The target is a bacterial transcriptional regulator of the Cro/CI family: MPIAVKLGVMMAERNVKSKDLAAYIGITEANLSLLKQGKVKGVRFETLEKICEFLDCEPGDILRIDRRGSSEQTD

The starting design is a nanobody, numbered sequentially along its chain: QVQLVESGGGLVQPGGSLRLSCAASGSFDRIAKMGWYRQAPGEQRESVASMFEGGTTRYADSVKGRFTISRDNAKNTVALQMNSLKPEDTAVYYCHAIILVEDPVEQYWGQGTQVTVSS

Structure prediction before any mutation:
């Protein structure tokens, strides 16, 4: 089952700019874009912690198991 | 350097109200996020309320409908209006902000203010 990355949804809900989040977590905006698209093999716990600190959320709000027929359809 | 200066804590009876305030001072570009965490003894620190630069707010489920975060951008200040306080709200409340100085973007914490809700 692929991991669904909901980072883009969370950023939109909080109206957070990619430039600011990328700078806070210490990655490029290009790499943040890949993470938002789920085009990565993993994410460091340190990075996940900083994302959650910025967005005021939990890791489970960012990373979900995509269970066909049980999860909502999102981009 | 940036400092968060907070005020407004104290002792109050159940059902009462308090208003916390936090002001950011120092040299910085802008505040991306500002809000409040709390921690009771022996507990993990938890987010209470946040306000993002664009005005979006977020609240912990345990305080929704009772607490309201507001801001005054001209003074780089956020306030937390806490109504219908319960003993479970007893904790040290910490102002927290994520601030763009120039480079890097970093987080900042206030010293904490005690809120005690007791009969």
């Amino acid at each position: 089952m692929p991991i669904a990355v909901k980072l883009g949804v969370m950023m939109a809900e909080r109206n957070v700019k990619s430039k600011d989040l990328a700078a806070y977590i210490g990655i490029t905006e290009a790499n943040l874009s890949l993470l938002k698209q789920g085009k990565v093999k993993g994410v460091r716990f340190e990075t996940l912690e900083k994302i959650c600190e910025f967005l005021d959320c939990e890791p489970g709000d960012i990373l979900r198991i995509d269970r066909r027929g049980s999860s909502e359809q999102t981009d | 350097q940036v400092q968060l200066v907070e005020s407004g804590g104290g002792l109050v009876q159940p059902g009462g109200s308090l208003r916390l305030s936090c002001a950011a001072s120092g040299s910085f570009d802008r505040i991306a996020k500002m809000g409040w965490y709390r921690q009771a003894p022996g507990e993990q620190r938890e987010s209470v309320a946040s306000m993002f630069e664009g005005g979006t707010t977020r609240y912990a489920d345990s305080v929704k409908g009772r607490f309201t975060i507001s801001r005054d951008n001209a003074k780089n200040t956020v306030a937390l209006q806490m109504n219908s306080l319960k003993p479970e709200d007893t904790a040290v409340y910490y102002c927290h902000a994520i601030i763009l100085v120039e480079d890097p973007v970093e987080q900042y914490w206030g010293q904490g203010t005690q809120v005690t809700v007791s009969s």

Its CDR2 lies against target Arg14, Val16, Leu55 and Asp56, CDR1 meets target Asp20, Glu53 and Phe54, and CDR3 covers target Ala23 and Tyr24. All structures and outcomes here are computed, and none has been measured. Each variant mutates the template, the best binder so far, and is compared with it.

## Positions 54, 56 and 105

Binder Gly54 grazes target Asn15, Thr56 rests on target Arg14, and Val105 on target Ala23 and Tyr24. Do alanine in place of Gly54 and Val105, and proline in place of Thr56, damage the interface?

Yes, predicted binding suffers. Both new CDR2 residues contact target Asn15, but Ala105 loses target Ala23, which may outweigh that gain.

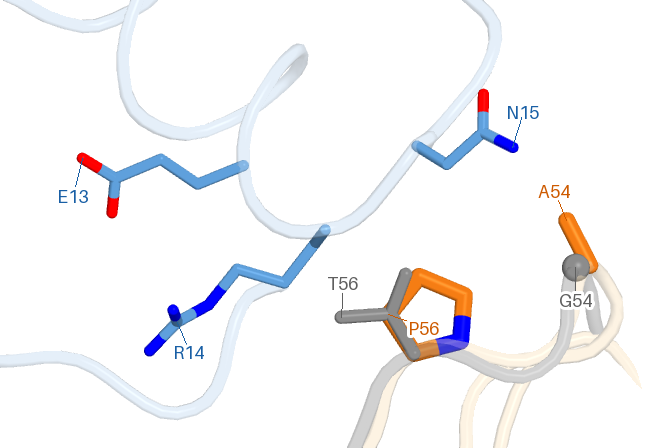
Binder Pro56 and Ala54 near target Arg14 and Asn15, with old side chains gray, new ones orange and target residues blue. These views use one predicted model apiece and draw its polar contacts as dashes; only those that persist from model to model count as bonds in the text.

## Positions 28, 33 and 56

Binder Phe28 has no steady contact, while Lys33 hydrogen-bonds to target Glu53's backbone. What happens with isoleucine in place of Phe28, alanine in place of Lys33 and proline in place of Thr56?

Predicted binding weakens greatly, and no reliable pose emerges. Alanine cannot make lysine's hydrogen bond, one possible cause.

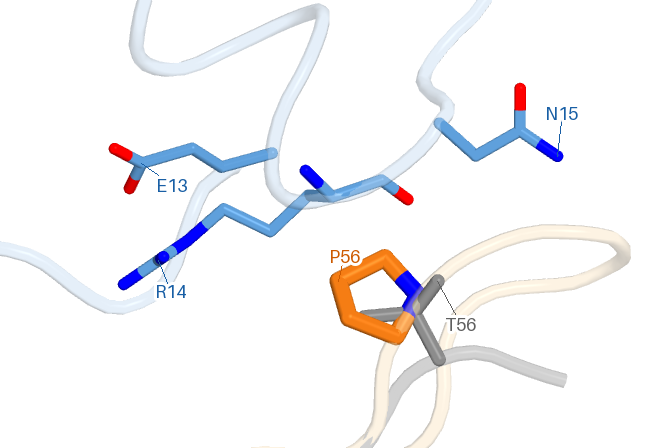
Binder Pro56, overlaid on the template's pose, near target Arg14 and Asn15.

## Positions 98 and 100

Binder Ile98 contacts target Tyr24 and Phe54, and Leu100 target Asp20. Do serine in place of Ile98 and tyrosine in place of Leu100 hold the target more firmly?

No, far less firmly in the prediction, with the pose uncertain. Small, polar serine probably suits those aromatic rings poorly.

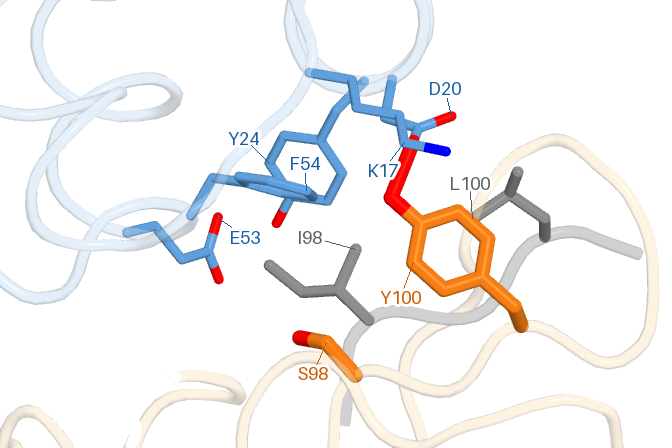
Binder Ser98 and Tyr100 with target Asp20, Tyr24 and Phe54.

## Positions 32 and 106

Binder Ala32 sits against target Phe54, and Glu106 skims target Tyr24. Do leucine in place of Ala32 and aspartate in place of Glu106 harm the interface?

No, predicted binding benefits, and this becomes the template. Leu32 reaches both target Asp20 and Phe54 while Asp106 stays peripheral, suggesting that fuller packing helps.

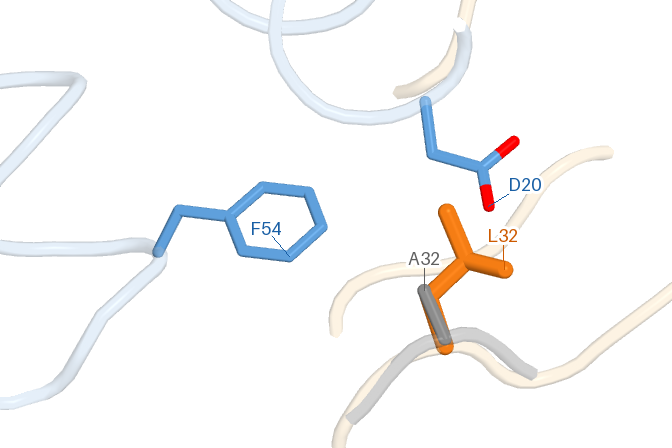
Binder Leu32 with target Asp20 and Phe54.

## Positions 33, 52 and 106

Binder Phe52 nestles among target Arg14, Val16 and Leu55. What follows from tyrosine in place of Phe52, histidine in place of the backbone-binding Lys33 and asparagine in place of peripheral Asp106?

Predicted binding falls sharply. Tyr52 adds hydrogen bonds, but His33 loses the one to target Glu53, perhaps because it is too short.

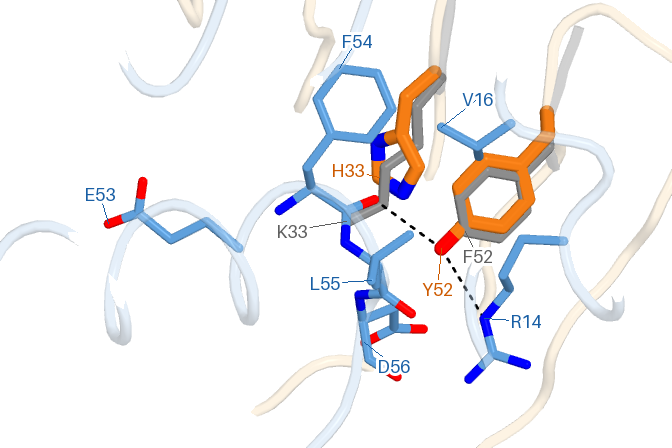
Binder Tyr52 and His33 with target Arg14, Glu53 and Leu55.

## Positions 54, 56 and 104

Binder Gly54 and Thr56 border target Asn15 and Arg14, while Pro104 makes no lasting contact. Is the grip firmer with alanine in place of Gly54 and Thr56, and isoleucine in place of Pro104?

Yes, the predicted grip is firmer, making this the template. Ala54 meets target Asn15, Ala56 keeps target Arg14, and binder Lys33 gains a hydrogen bond to target Phe54's backbone. Ile104 stays clear. Snugger CDR2 packing may help, though Ala54 also appeared in a weaker variant.

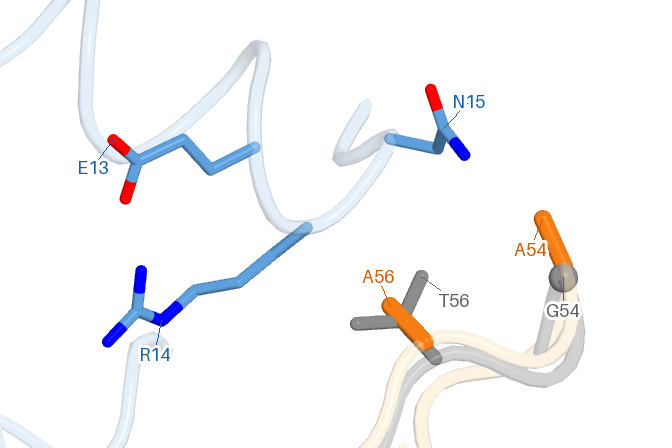
Binder Ala56 and Ala54 with target Arg14 and Asn15.

## Positions 30, 52 and 58

Binder Arg30 forms a salt bridge with target Asp20, while Arg58 contacts target Arg14 and Asp56's backbone. Do tyrosine in place of both arginines and tryptophan in place of Phe52 hurt?

Yes, modelled binding suffers. Trp52 spreads onto target Phe54 and Asp56, but Tyr58 leaves target Arg14 and Tyr30 disengages. Losing the salt bridge plausibly contributes.

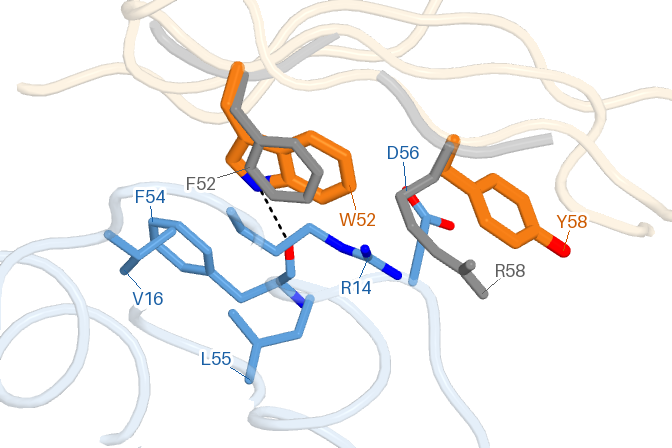
Binder Trp52 and Tyr58 with target Arg14, Phe54 and Asp56.

## Positions 30, 33 and 106

Binder Lys33 now bonds to the backbone of target Glu53 and Phe54. What happens with arginine in place of Lys33, tyrosine in place of salt-bridging Arg30 and glycine in place of Asp106?

Predicted binding gets much weaker. Tyr30 hydrogen-bonds to target Asp20, and Arg33 pairs with target Asp56 but leaves target Phe54. Positive charge alone seems insufficient at 33.

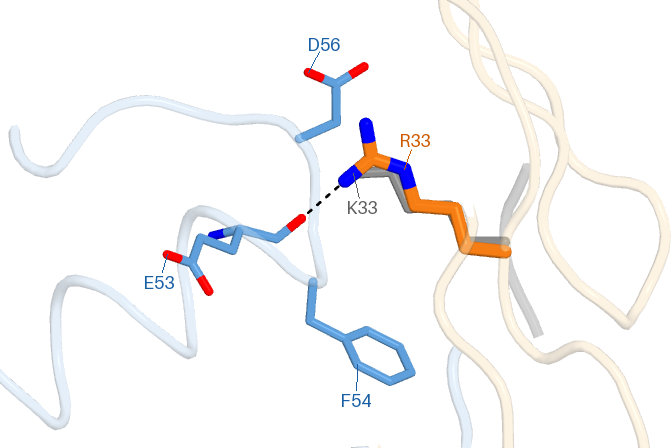
Binder Arg33 with target Glu53, Phe54 and Asp56.

## Positions 32 and 58

Binder Leu32 covers target Asp20 and Phe54, and Arg58 spans target Arg14 and Asp56. Do proline in place of Leu32 and leucine in place of Arg58 tighten the hold?

No, the predicted hold loosens. Pro32 only brushes its neighbours, and Leu58 cannot hydrogen-bond to target Asp56. Either loss could matter.

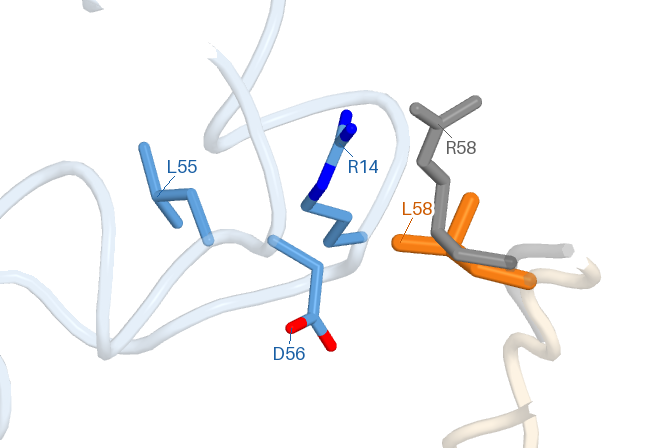
Binder Leu58 with target Arg14 and Asp56.

## Positions 106 and 107

Binder Gln107 leans on target Tyr24, which Asp106 skims. Do phenylalanine in place of Asp106 and histidine in place of Gln107 damage the interface?

Yes, predicted binding suffers badly. Phe106 stays marginal, His107 hydrogen-bonds to target Tyr24 and Glu53, and binder His96 also engages that glutamate. These contacts do not explain the drop.

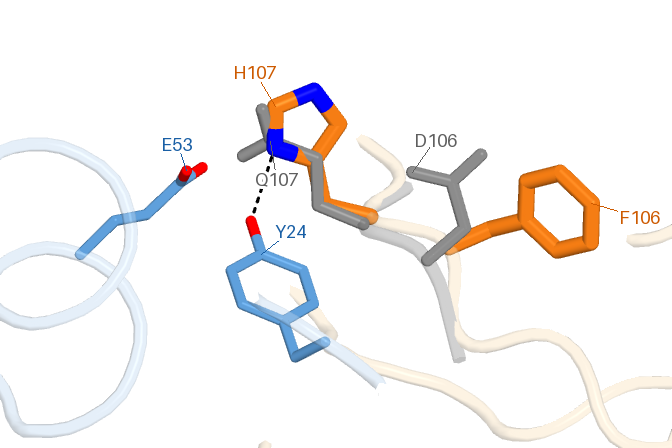
Binder His107 and Phe106 with target Tyr24 and Glu53.

## Positions 52 and 58

Binder Phe52 and Arg58 both touch target Arg14. What comes of serine in place of Phe52 and lysine in place of Arg58?

Predicted binding drops steeply, leaving no dependable pose. Serine probably leaves target Val16 and Leu55 without hydrophobic cover.

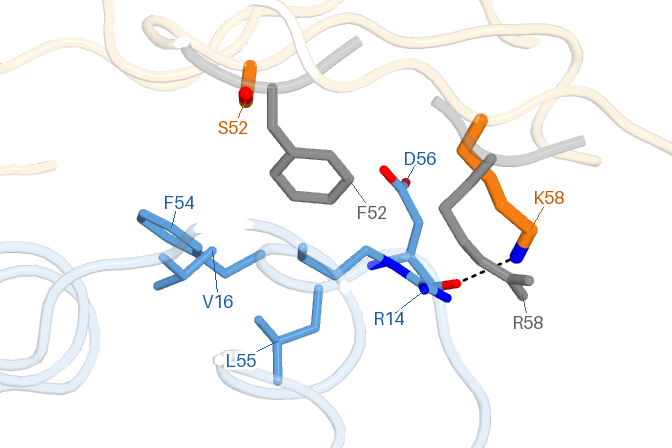
Binder Ser52 and Lys58 with target Arg14, Val16 and Leu55.

## Positions 50 and 52

Binder Ser50 hydrogen-bonds to target Asp56, beside Phe52's patch. Do glycine in place of Ser50 and serine in place of Phe52 bind more firmly?

No, they are predicted to bind far less firmly. Gly50 loses that bond, and Ser52 trades the ring's packing for a bond to target Arg14's backbone, apparently a poor exchange.

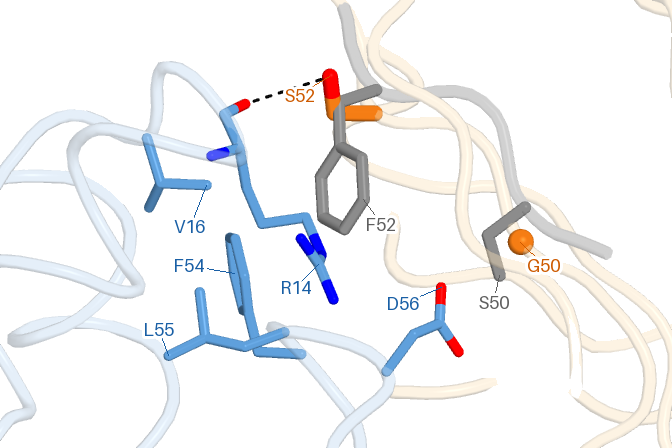
Binder Ser52 and Gly50 with target Arg14 and Asp56.

## Positions 52 and 58 again

Do arginine in place of Phe52 and histidine in place of Arg58, both neighbours of target Arg14, harm the interface?

Yes, computed binding declines. His58 retains target Asp56, and Arg52 forms a salt bridge with it. However, Arg52 abandons target Val16 and Leu55 and brings like charge near target Arg14, both likely costs.

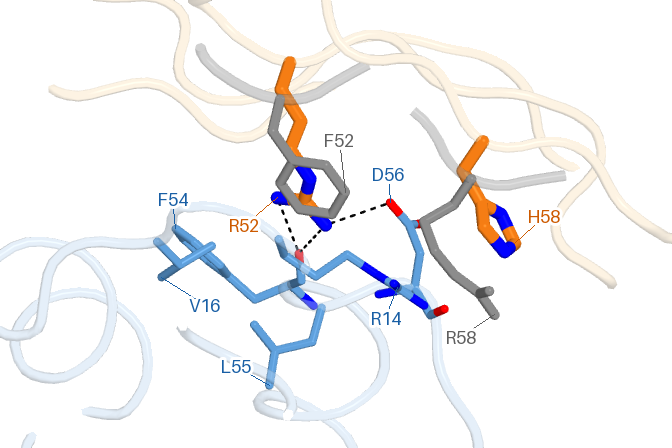
Binder Arg52 and His58 with target Arg14 and Asp56.

## Positions 54 and 102

Binder Ala54 touches target Asn15, while Glu102 has no steady partner. What happens with arginine in place of each?

Predicted binding improves, giving a new template. Arg54 lies along target Asn15 and Lys17 despite the like charge, and Arg102 stays unengaged. Longer reach may help, as may the shift in overall charge.

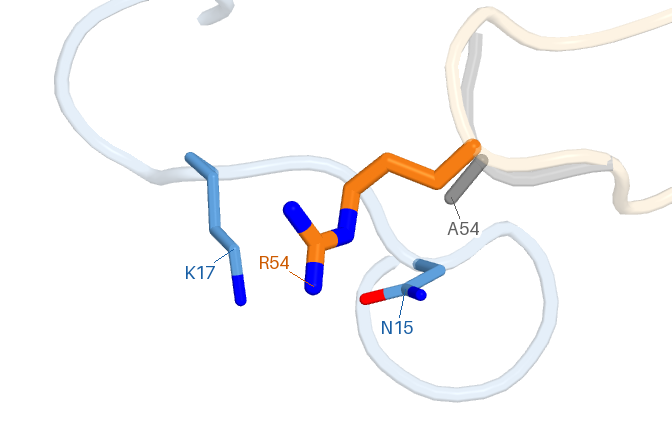
Binder Arg54 with target Asn15 and Lys17.

## Positions 32, 52 and 106

Binder Leu32 and Phe52 supply hydrophobic contacts, while Asp106 is marginal. Do asparagine in place of Leu32, tryptophan in place of Phe52 and leucine in place of Asp106 strengthen the hold?

No, the expected hold is weaker. Asn32 hydrogen-bonds to target Asp20, and Trp52 to target Phe54's backbone. Polar asparagine may suit that phenylalanine's ring less well, or tryptophan may be too bulky.

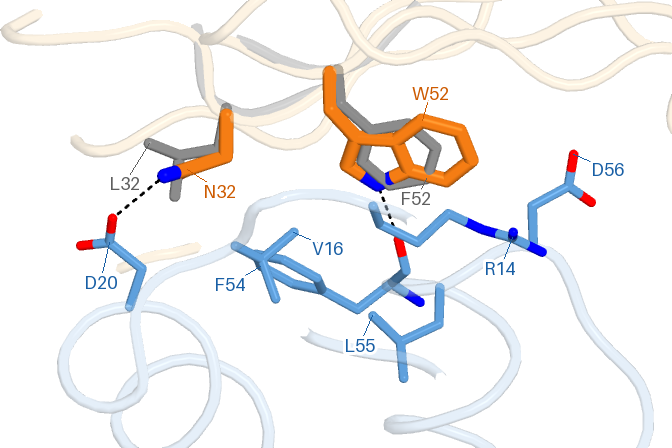
Binder Trp52 and Asn32 with target Asp20, Phe54 and Leu55.

## Positions 96 and 98

Binder His96 grazes target Glu53, and Ile98 contacts target Tyr24 and Phe54. Do tyrosine in place of His96 and valine in place of Ile98 hurt?

Yes, predicted binding suffers. Tyr96 only skims target Tyr24, which binder Gln107 releases. Val98 keeps both rings but, being smaller, may fit more loosely.

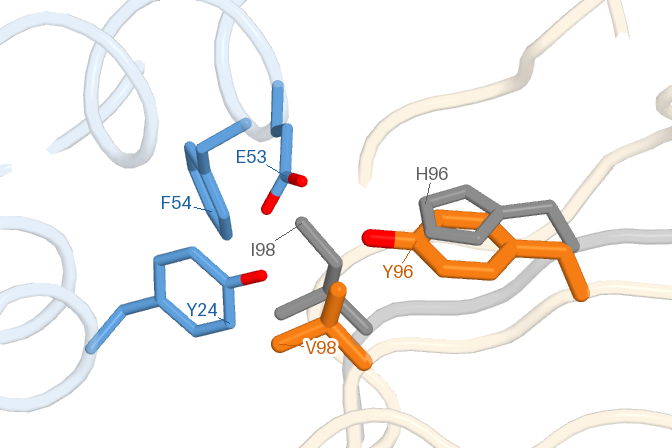
Binder Val98 and Tyr96 with target Tyr24, Glu53 and Phe54.

## Positions 33 and 52

Binder Lys33 holds target Glu53 and Phe54, and Phe52 covers target Val16 and Leu55. What follows from tyrosine in place of Lys33 and leucine in place of Phe52?

Predicted binding is far weaker, with no trustworthy pose. Losing either the amine or the flat ring could be responsible.

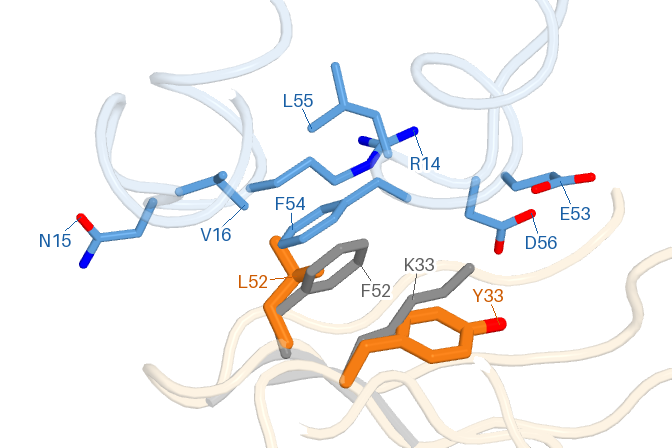
Binder Leu52 and Tyr33, overlaid on the template's pose, with target Val16, Glu53 and Leu55.

## Positions 53 and 54

Binder Glu53 sits near target Asp20, and Arg54 near target Lys17, both like-charge pairs. Do lysine in place of Glu53 and tyrosine in place of Arg54 give a firmer grip?

No, the modelled grip weakens. Tyr54 keeps the packing, but Lys53 hardly reaches target Asp20, and binder Arg30 loses its salt bridge there, possibly outweighing any relief from repulsion.

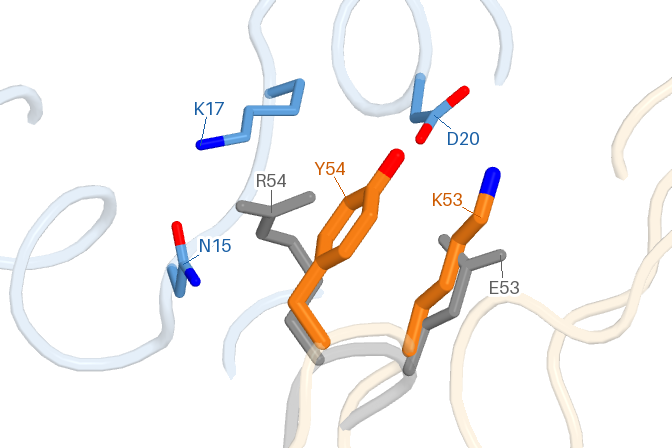
Binder Tyr54 and Lys53 with target Asn15, Lys17 and Asp20.

## Positions 52 and 98

Binder Phe52 meets target Val16 and Leu55, and Ile98 target Tyr24 and Phe54. Do tyrosine in place of Phe52 and valine in place of Ile98 damage the interface?

Yes, predicted binding declines. Tyr52 adds hydrogen bonds to target Phe54, Leu55 and Asp56, but binder Arg58 loses a salt bridge to that aspartate. This rearrangement or the smaller Val98 may be the cost.

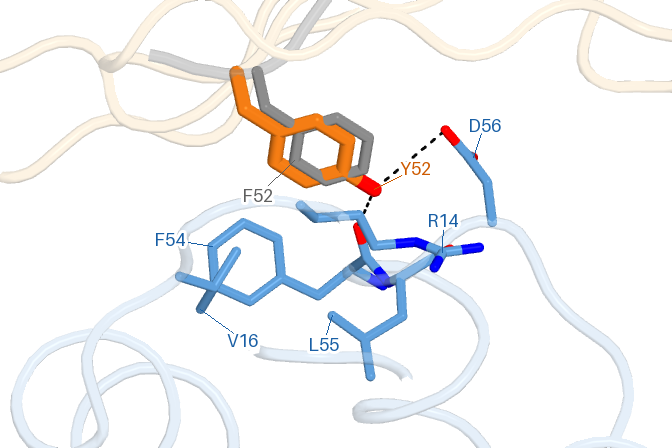
Binder Tyr52 with target Phe54, Leu55 and Asp56.

## What the target wants

The best design carries Leu32, Arg54, Ala56, Arg102, Ile104 and Asp106, and is predicted to bind far better than the start: QVQLVESGGGLVQPGGSLRLSCAASGSFDRILKMGWYRQAPGEQRESVASMFERGATRYADSVKGRFTISRDNAKNTVALQMNSLKPEDTAVYYCHAIILVRDIVDQYWGQGTQVTVSS

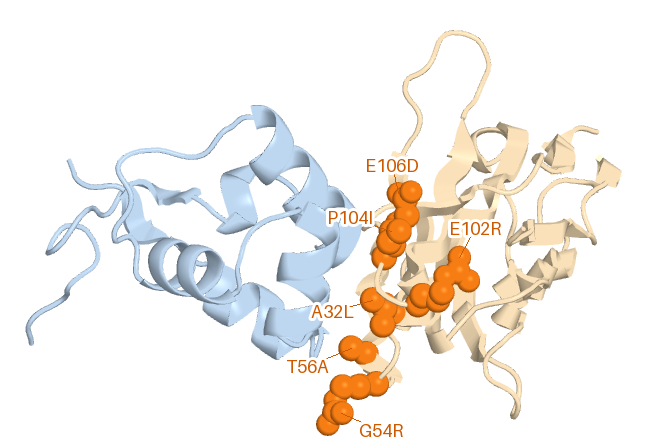
The final complex, with the target pale blue, the binder pale orange and side chains that differ from the start as orange spheres.

The predictions favor a hydrophobic core on the binder: Phe52 against target Arg14, Val16 and Leu55, Leu32 against target Phe54, and Ile98 between that ring and target Tyr24. Binder Val105 and Gln107 also cover that tyrosine.

Around this core, they favor binder Lys33 bonding to target Glu53's backbone, Arg30 pairing with target Asp20, and Ser47, Ser50 and Arg58 engaging target Asp56. Binder position 54 accommodates a long side chain and 56 a small one.

Mutations always came in groups, so individual credit remains uncertain. Still, the predictions argue against replacing binder Lys33 or Phe52, shrinking Ile98, or trading hydrophobic fit for extra hydrogen bonds.